The binder covers a mostly helical surface on a bacterial YCII-related domain-containing protein, where small and oily side chains lie among charged and polar ones. The binder is an 80-residue miniprotein that meets this surface with its second and third helices.

The target, possibly one domain of a longer protein: MPQYAVVAYDYTDAEALDRRLANREAHLAGVRALAQEGCFLSGGAILDDNGKMVGSSAHFQFADRQALEAWLEIEPYMTGRVWERVDIREVKLFDPST

The starting binder: MSPSSFRRFLRRLIRLAEALKRRLGSSDRKFVTAIRFFISYLRAFLERDDFESDRSLVRSIFRQYRYLIRKNDNNDDDHN

All structures and binding effects here come from computation, not measurement. Each step makes substitutions in the template, meaning the best binder so far, and is judged against it.

What does p.Phe45Met do in the binder's second helix?

Result: The modelled interaction gets stronger, and Met45 enters the template. Both side chains rest against target Ala29, so the contacts alone do not explain the gain. Flexible methionine may fit this small neighbour more comfortably than a rigid ring.

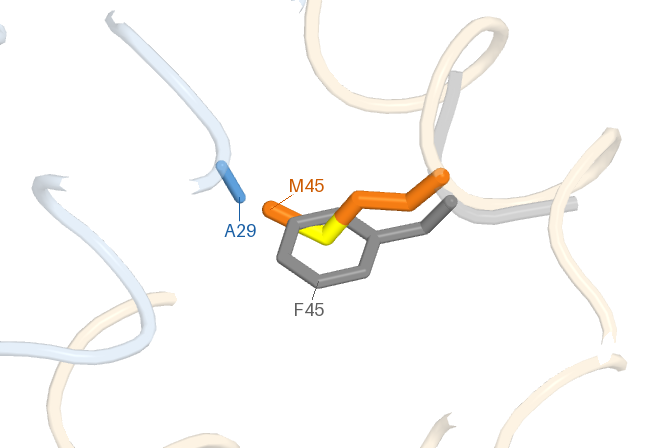
Binder p.Phe45Met beside target Ala29, with the old side chain gray, the new one orange and the target blue. Only one of the repeated predictions is pictured each time, with dashes for its possible hydrogen bonds; the text goes by what most predictions agree on, which may be fewer bonds.

How do p.Phe37Trp and p.Phe38Arg fare together in the second helix?

Result: The binder is far less likely to bind, by the model, and the template stays. Binder Phe37 lies against target Leu34, Phe62, Ala67 and Trp71, and binder Phe38 against target Ile74. The variant has no reliable placement. Extra bulk or a charge on this oily patch could each be responsible.

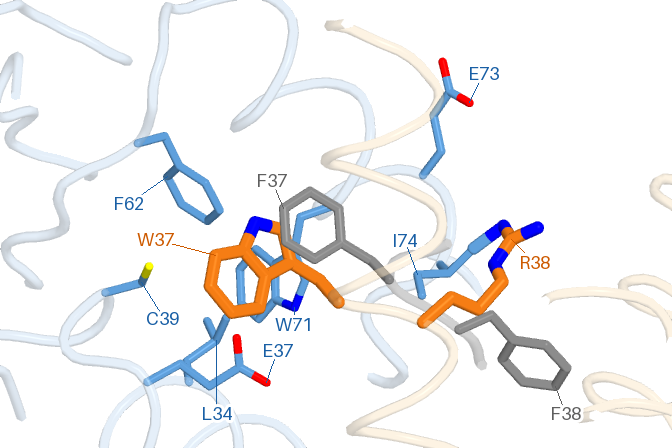
Binder p.Phe37Trp and p.Phe38Arg near target Leu34, Phe62, Trp71 and Ile74.

What follows from p.Arg29Gln with p.Phe38Leu, both in the second helix?

Result: The pair is predicted to destabilize the complex greatly and is dropped. Binder Arg29 makes a salt bridge to target Asp64 and a hydrogen bond to target Gln66, whereas uncharged glutamine only grazes Gln66. Binder Leu38 still reaches target Ile74, but binder Tyr41 loses target Trp71. Either substitution may contribute.

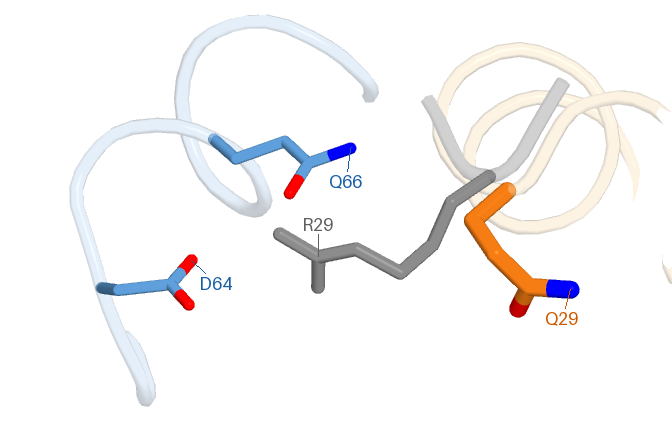
Binder p.Arg29Gln near target Asp64 and Gln66.

What about p.Tyr41Leu in the second helix with p.Arg63Glu in the third?

Result: They are expected to reduce affinity, so neither is kept. Binder Leu41 retains target Gly30 and Trp71 and adds Pro76, but gives up tyrosine's contact with Ala29 and hydrogen bond to the Ala26 backbone. Binder Arg63 hydrogen-bonds to target Asn23 and leans on Thr79 and Gly80, while the shorter, acidic Glu63 finds no lasting partner. The two effects cannot be separated.

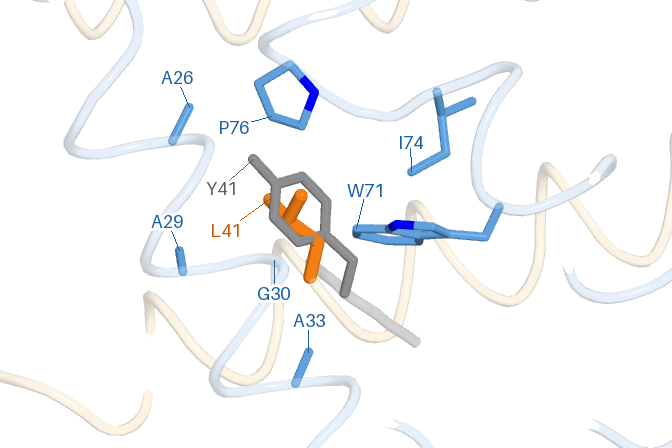
Binder p.Tyr41Leu among target Ala26, Ala29, Gly30, Trp71 and Pro76.

How does the complex respond to p.Asp50Glu, in a binder loop?

Result: The substitution is predicted to be harmless but no help, and the template stands. Neither acid makes lasting contact with the target, which probably explains the indifference.

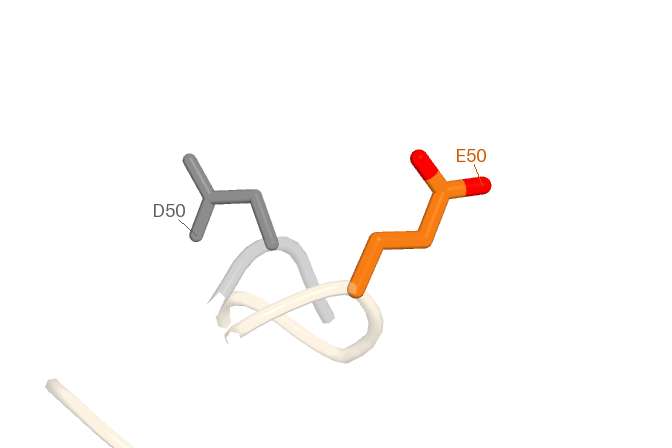
Binder p.Asp50Glu, with no target residue near enough to draw.

What does p.Ser56Leu do in the third helix?

Result: The modelled interaction is essentially unchanged, so Ser56 stays. Serine and leucine both touch target Ala22, and the larger, oilier side chain picks up no additional partner.

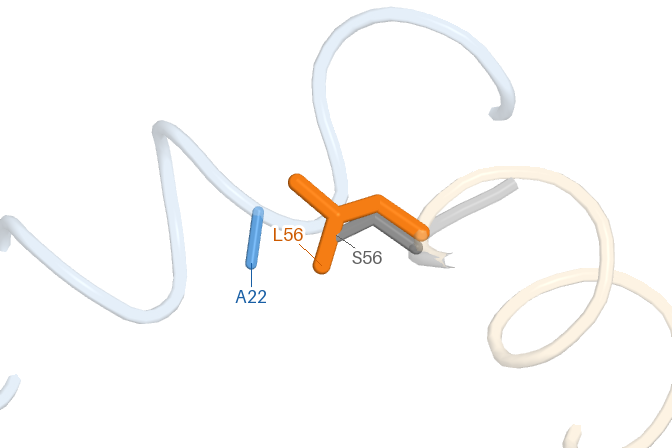
Binder p.Ser56Leu beside target Ala22.

And p.Arg48Met in the loop, paired with p.Ser56Asn?

Result: Expected affinity holds about level, and the pair is not adopted. Binder Arg48 sits near target Arg32, a like charge, and methionine removes that repulsion while scarcely reaching the target. Binder Asn56 keeps target Ala22. Binder Arg29 meanwhile loses its bonds to target Asp64 and Gln66, so gains and losses may cancel.

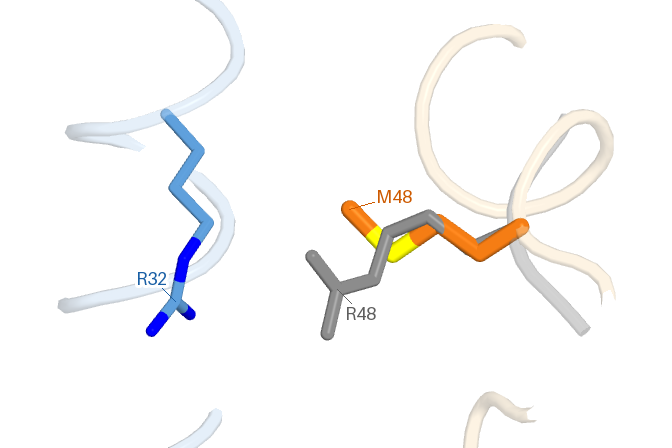
Binder p.Arg48Met near target Arg32.

What happens with p.Ser56Met and p.Gln64Trp, both in the third helix?

Result: The model makes binding much less likely, and the template remains. Binder Gln64 hydrogen-bonds to the backbone of target Ile74 and lies against Pro76 and Thr79. The variant cannot be placed with confidence. Position 56 has tolerated other side chains, so crowding by tryptophan is a plausible but unproven cause.

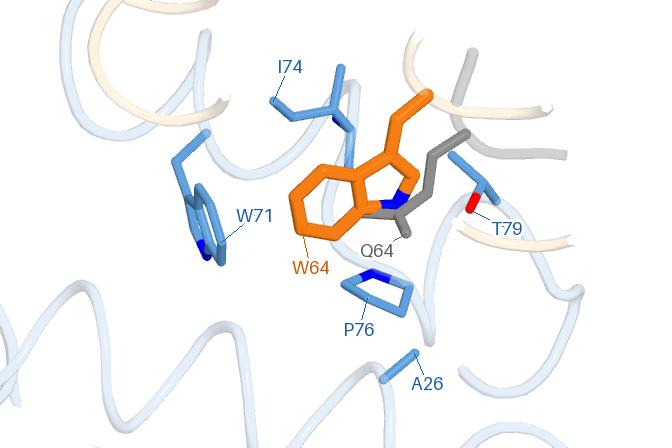
Binder p.Gln64Trp near target Ile74, Pro76 and Thr79.

How do p.Tyr41Phe and p.Gln64Arg, one on each helix, fare?

Result: Together they are predicted to be very harmful and are discarded. No dependable bound arrangement emerges. Phenylalanine lacks the hydroxyl that bonds to the backbone of target Ala26, and arginine is longer than the glutamine that bonds to the backbone of target Ile74. This step cannot tell which matters.

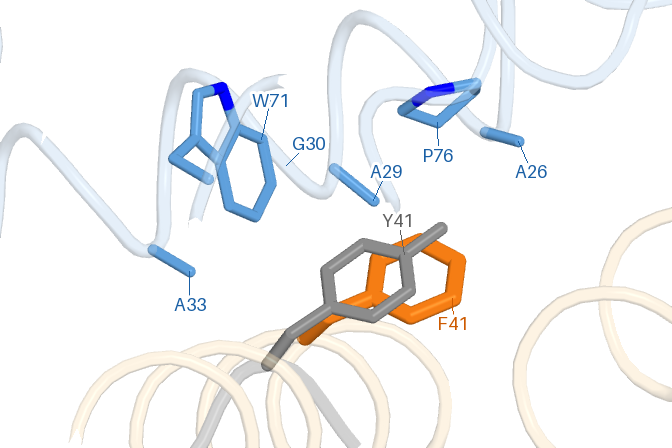
Binder p.Tyr41Phe near target Ala26, Ala29, Gly30 and Trp71.

What comes of p.Thr33Phe with p.Phe37Leu, a turn apart on the second helix?

Result: The modelled interaction gets much weaker, leaving the template as it is. Binder Phe33 trades threonine's contact with target Ala70 for target Phe62, while keeping Ala67. Binder Leu37 holds target Leu34 and Trp71 and adds Glu37, but loses Phe62 and Ala67. Binder Arg29 also loses its polar bonds. Moving the ring along the helix may spoil the fit.

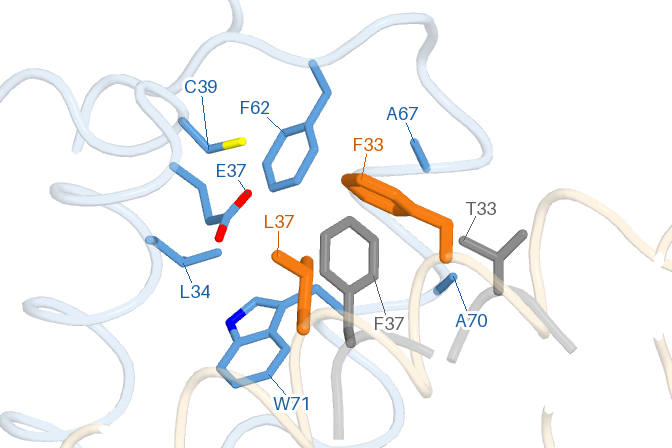
Binder p.Thr33Phe and p.Phe37Leu near target Leu34, Phe62, Ala67, Ala70 and Trp71.

What do the adjacent p.Arg63His and p.Gln64Tyr do?

Result: They are expected to reduce affinity sharply and are not retained. The original binder residues hydrogen-bond to target Asn23 and the Ile74 backbone, and the variant has no trustworthy placement. Two rings may be unable to reproduce the reach of those flexible polar side chains.

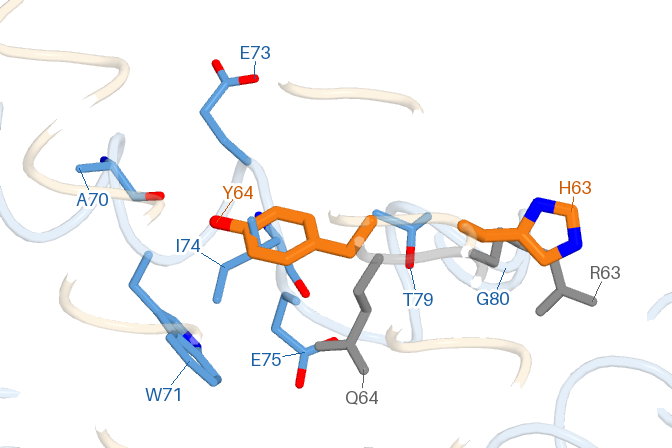
Binder p.Arg63His and p.Gln64Tyr, laid onto the template's pose, near target Ile74, Thr79 and Gly80.

What is the effect of p.Ala44Leu in the second helix?

Result: It is predicted to destabilize the complex, so Ala44 stays. Both residues touch target Ala33, and leucine gains no other partner. The helices probably approach too closely here for a branched side chain.

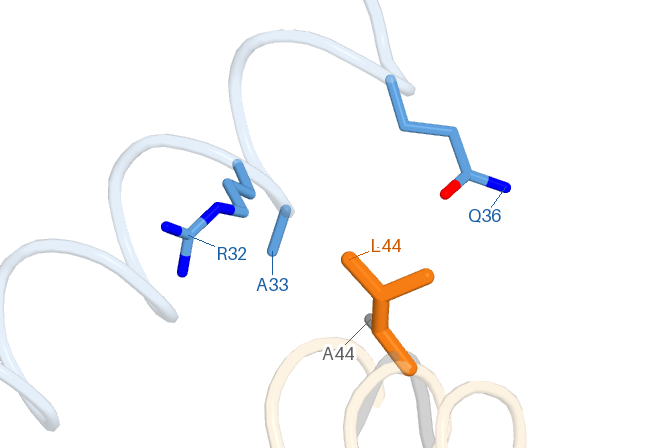
Binder p.Ala44Leu near target Arg32, Ala33 and Gln36.

How does p.Thr33Leu fare on its own?

Result: It is expected to enhance affinity, and Leu33 joins the template. Leucine keeps target Ala67 but loses Ala70, while binder Arg29 settles against target Gln66 and binder Phe37 leaves target Leu34. These contacts offer no clear explanation, though leucine is oilier and favors helices more than threonine does.

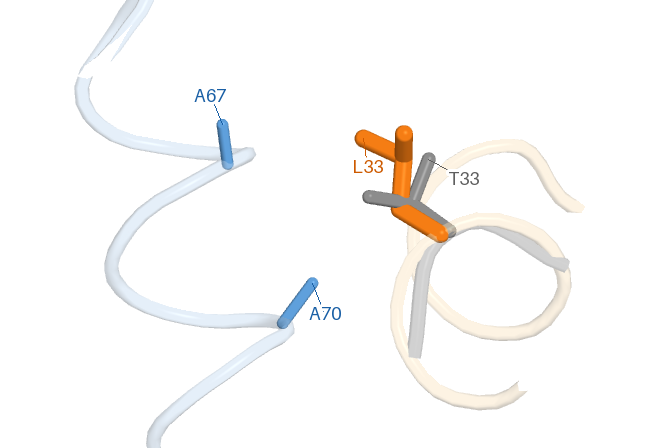
Binder p.Thr33Leu beside target Ala67 and Ala70.

What about p.Lys30Arg in the second helix with p.Gln64Arg?

Result: The modelled interaction weakens greatly, and both are set aside. Binder Lys30 lies along target Gln66, Glu69, Ala70 and Glu73, pairing with both acids, whereas arginine keeps only the Glu73 salt bridge. Binder Arg64 hydrogen-bonds to target Asn23 and Thr79 instead of the Ile74 backbone. The binder shifts, and its new contacts apparently do not make up for those lost.

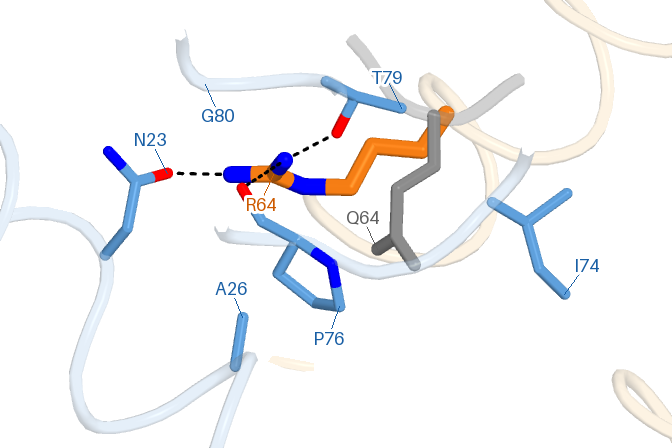
Binder p.Gln64Arg near target Asn23, Ile74, Pro76 and Thr79.

What follows from p.Ala34Met in the second helix with p.Ser56Asn?

Result: The pair is predicted to stabilize the complex, and both enter the template. Binder Ala34 touches only target Ala70, while methionine extends to Glu73 and Ile74. Binder Asn56 stays on target Ala22. Binder Arg48 now rests against target Arg32, and binder Lys30 loses its salt bridge to target Glu69. Broader packing could explain the gain, but neither substitution is tested alone.

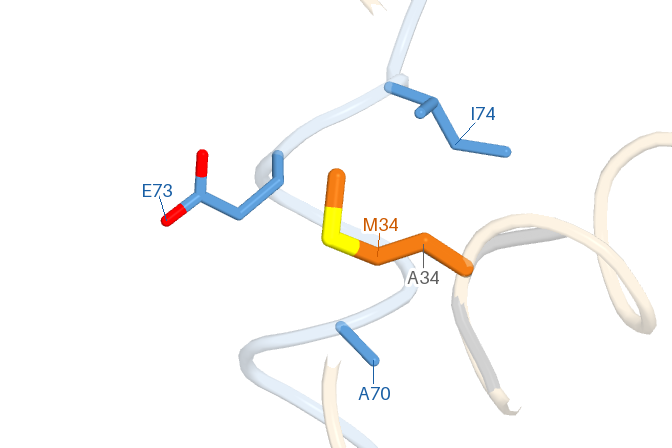
Binder p.Ala34Met near target Ala70, Glu73 and Ile74.

How do p.Ser40Arg in the second helix and p.Phe62Leu in the third perform?

Result: Predicted affinity hardly moves, and the template is unchanged. Binder Arg40 replaces serine's hydrogen bond to target Glu37 with a salt bridge, whose benefit may be offset by the cost of ordering a long side chain. Binder position 62 has no stable target contact in either form.

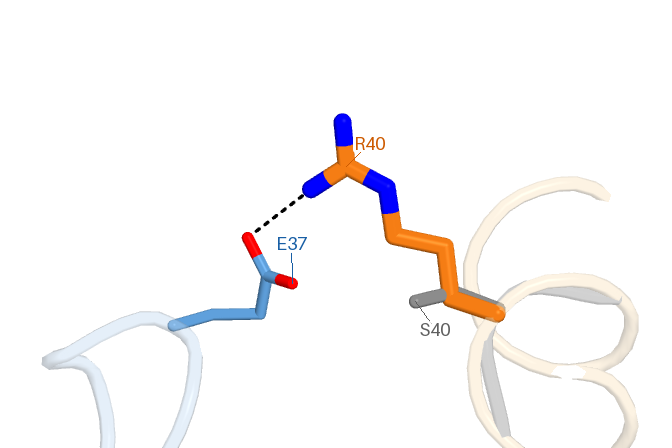
Binder p.Ser40Arg beside target Glu37.

What does p.Tyr41Phe do alone?

Result: By the model, the binder is about equally likely to bind, and Tyr41 stays. Phenylalanine loses the hydrogen bond to target Ala26 but keeps Ala29, Gly30 and Trp71, so the hydroxyl appears dispensable. This points to p.Gln64Arg as the problem in their earlier pairing, although the template has since changed.

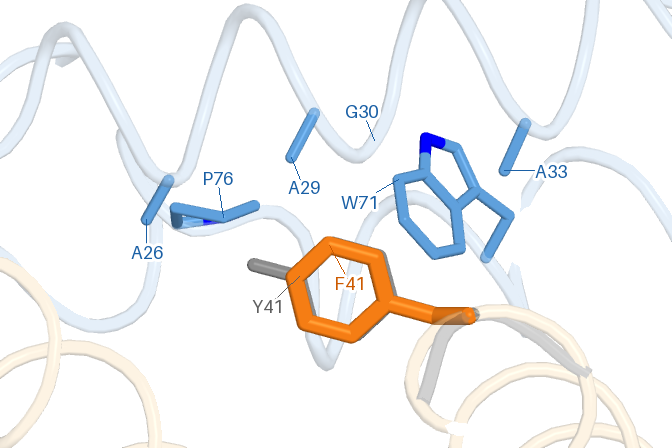
Binder p.Tyr41Phe near target Ala26, Ala29, Gly30 and Trp71.

The best design carries p.Thr33Leu, p.Ala34Met, p.Phe45Met and p.Ser56Asn. It is predicted to bind far better than the starting binder, with a confidently modelled interface.

Its sequence: MSPSSFRRFLRRLIRLAEALKRRLGSSDRKFVLMIRFFISYLRAMLERDDFESDRNLVRSIFRQYRYLIRKNDNNDDDHN

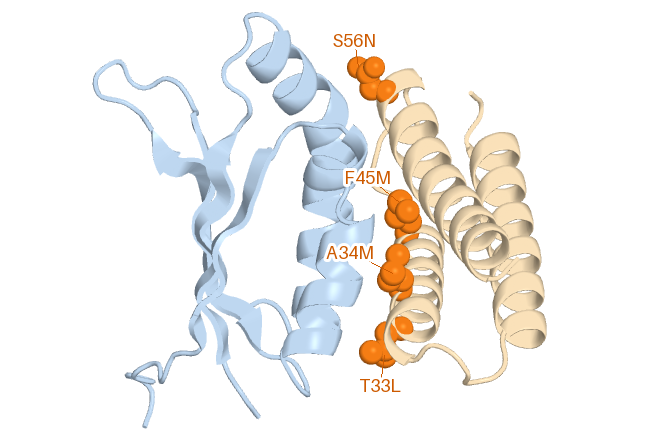
The whole final complex, with the target pale blue, the binder pale orange and the substituted side chains as orange spheres.

Against this target, the predictions favor an oily face on the binder's second helix. Binder Phe37 and Phe38 cover target Phe62, Trp71 and Ile74, and a ring at binder position 41, tyrosine or phenylalanine, covers target Ala29, Gly30 and Trp71. Around them, leucine suits position 33, methionine suits 45 and probably 34, and position 44 does better with alanine than leucine.

At the polar edges, the predictions favor keeping binder Arg29 and Lys30 opposite target acids, Arg63 by target Asn23, and especially Gln64 at the backbone of target Ile74. Every variant with a ring or arginine at binder position 64 fares far worse, as does every variant replacing Phe37 or Phe38, though all these positions change only in pairs. Such replacements are best avoided, while the substitutions tried at binder positions 40, 48, 50, 56 and 62 show no clear predicted benefit of their own.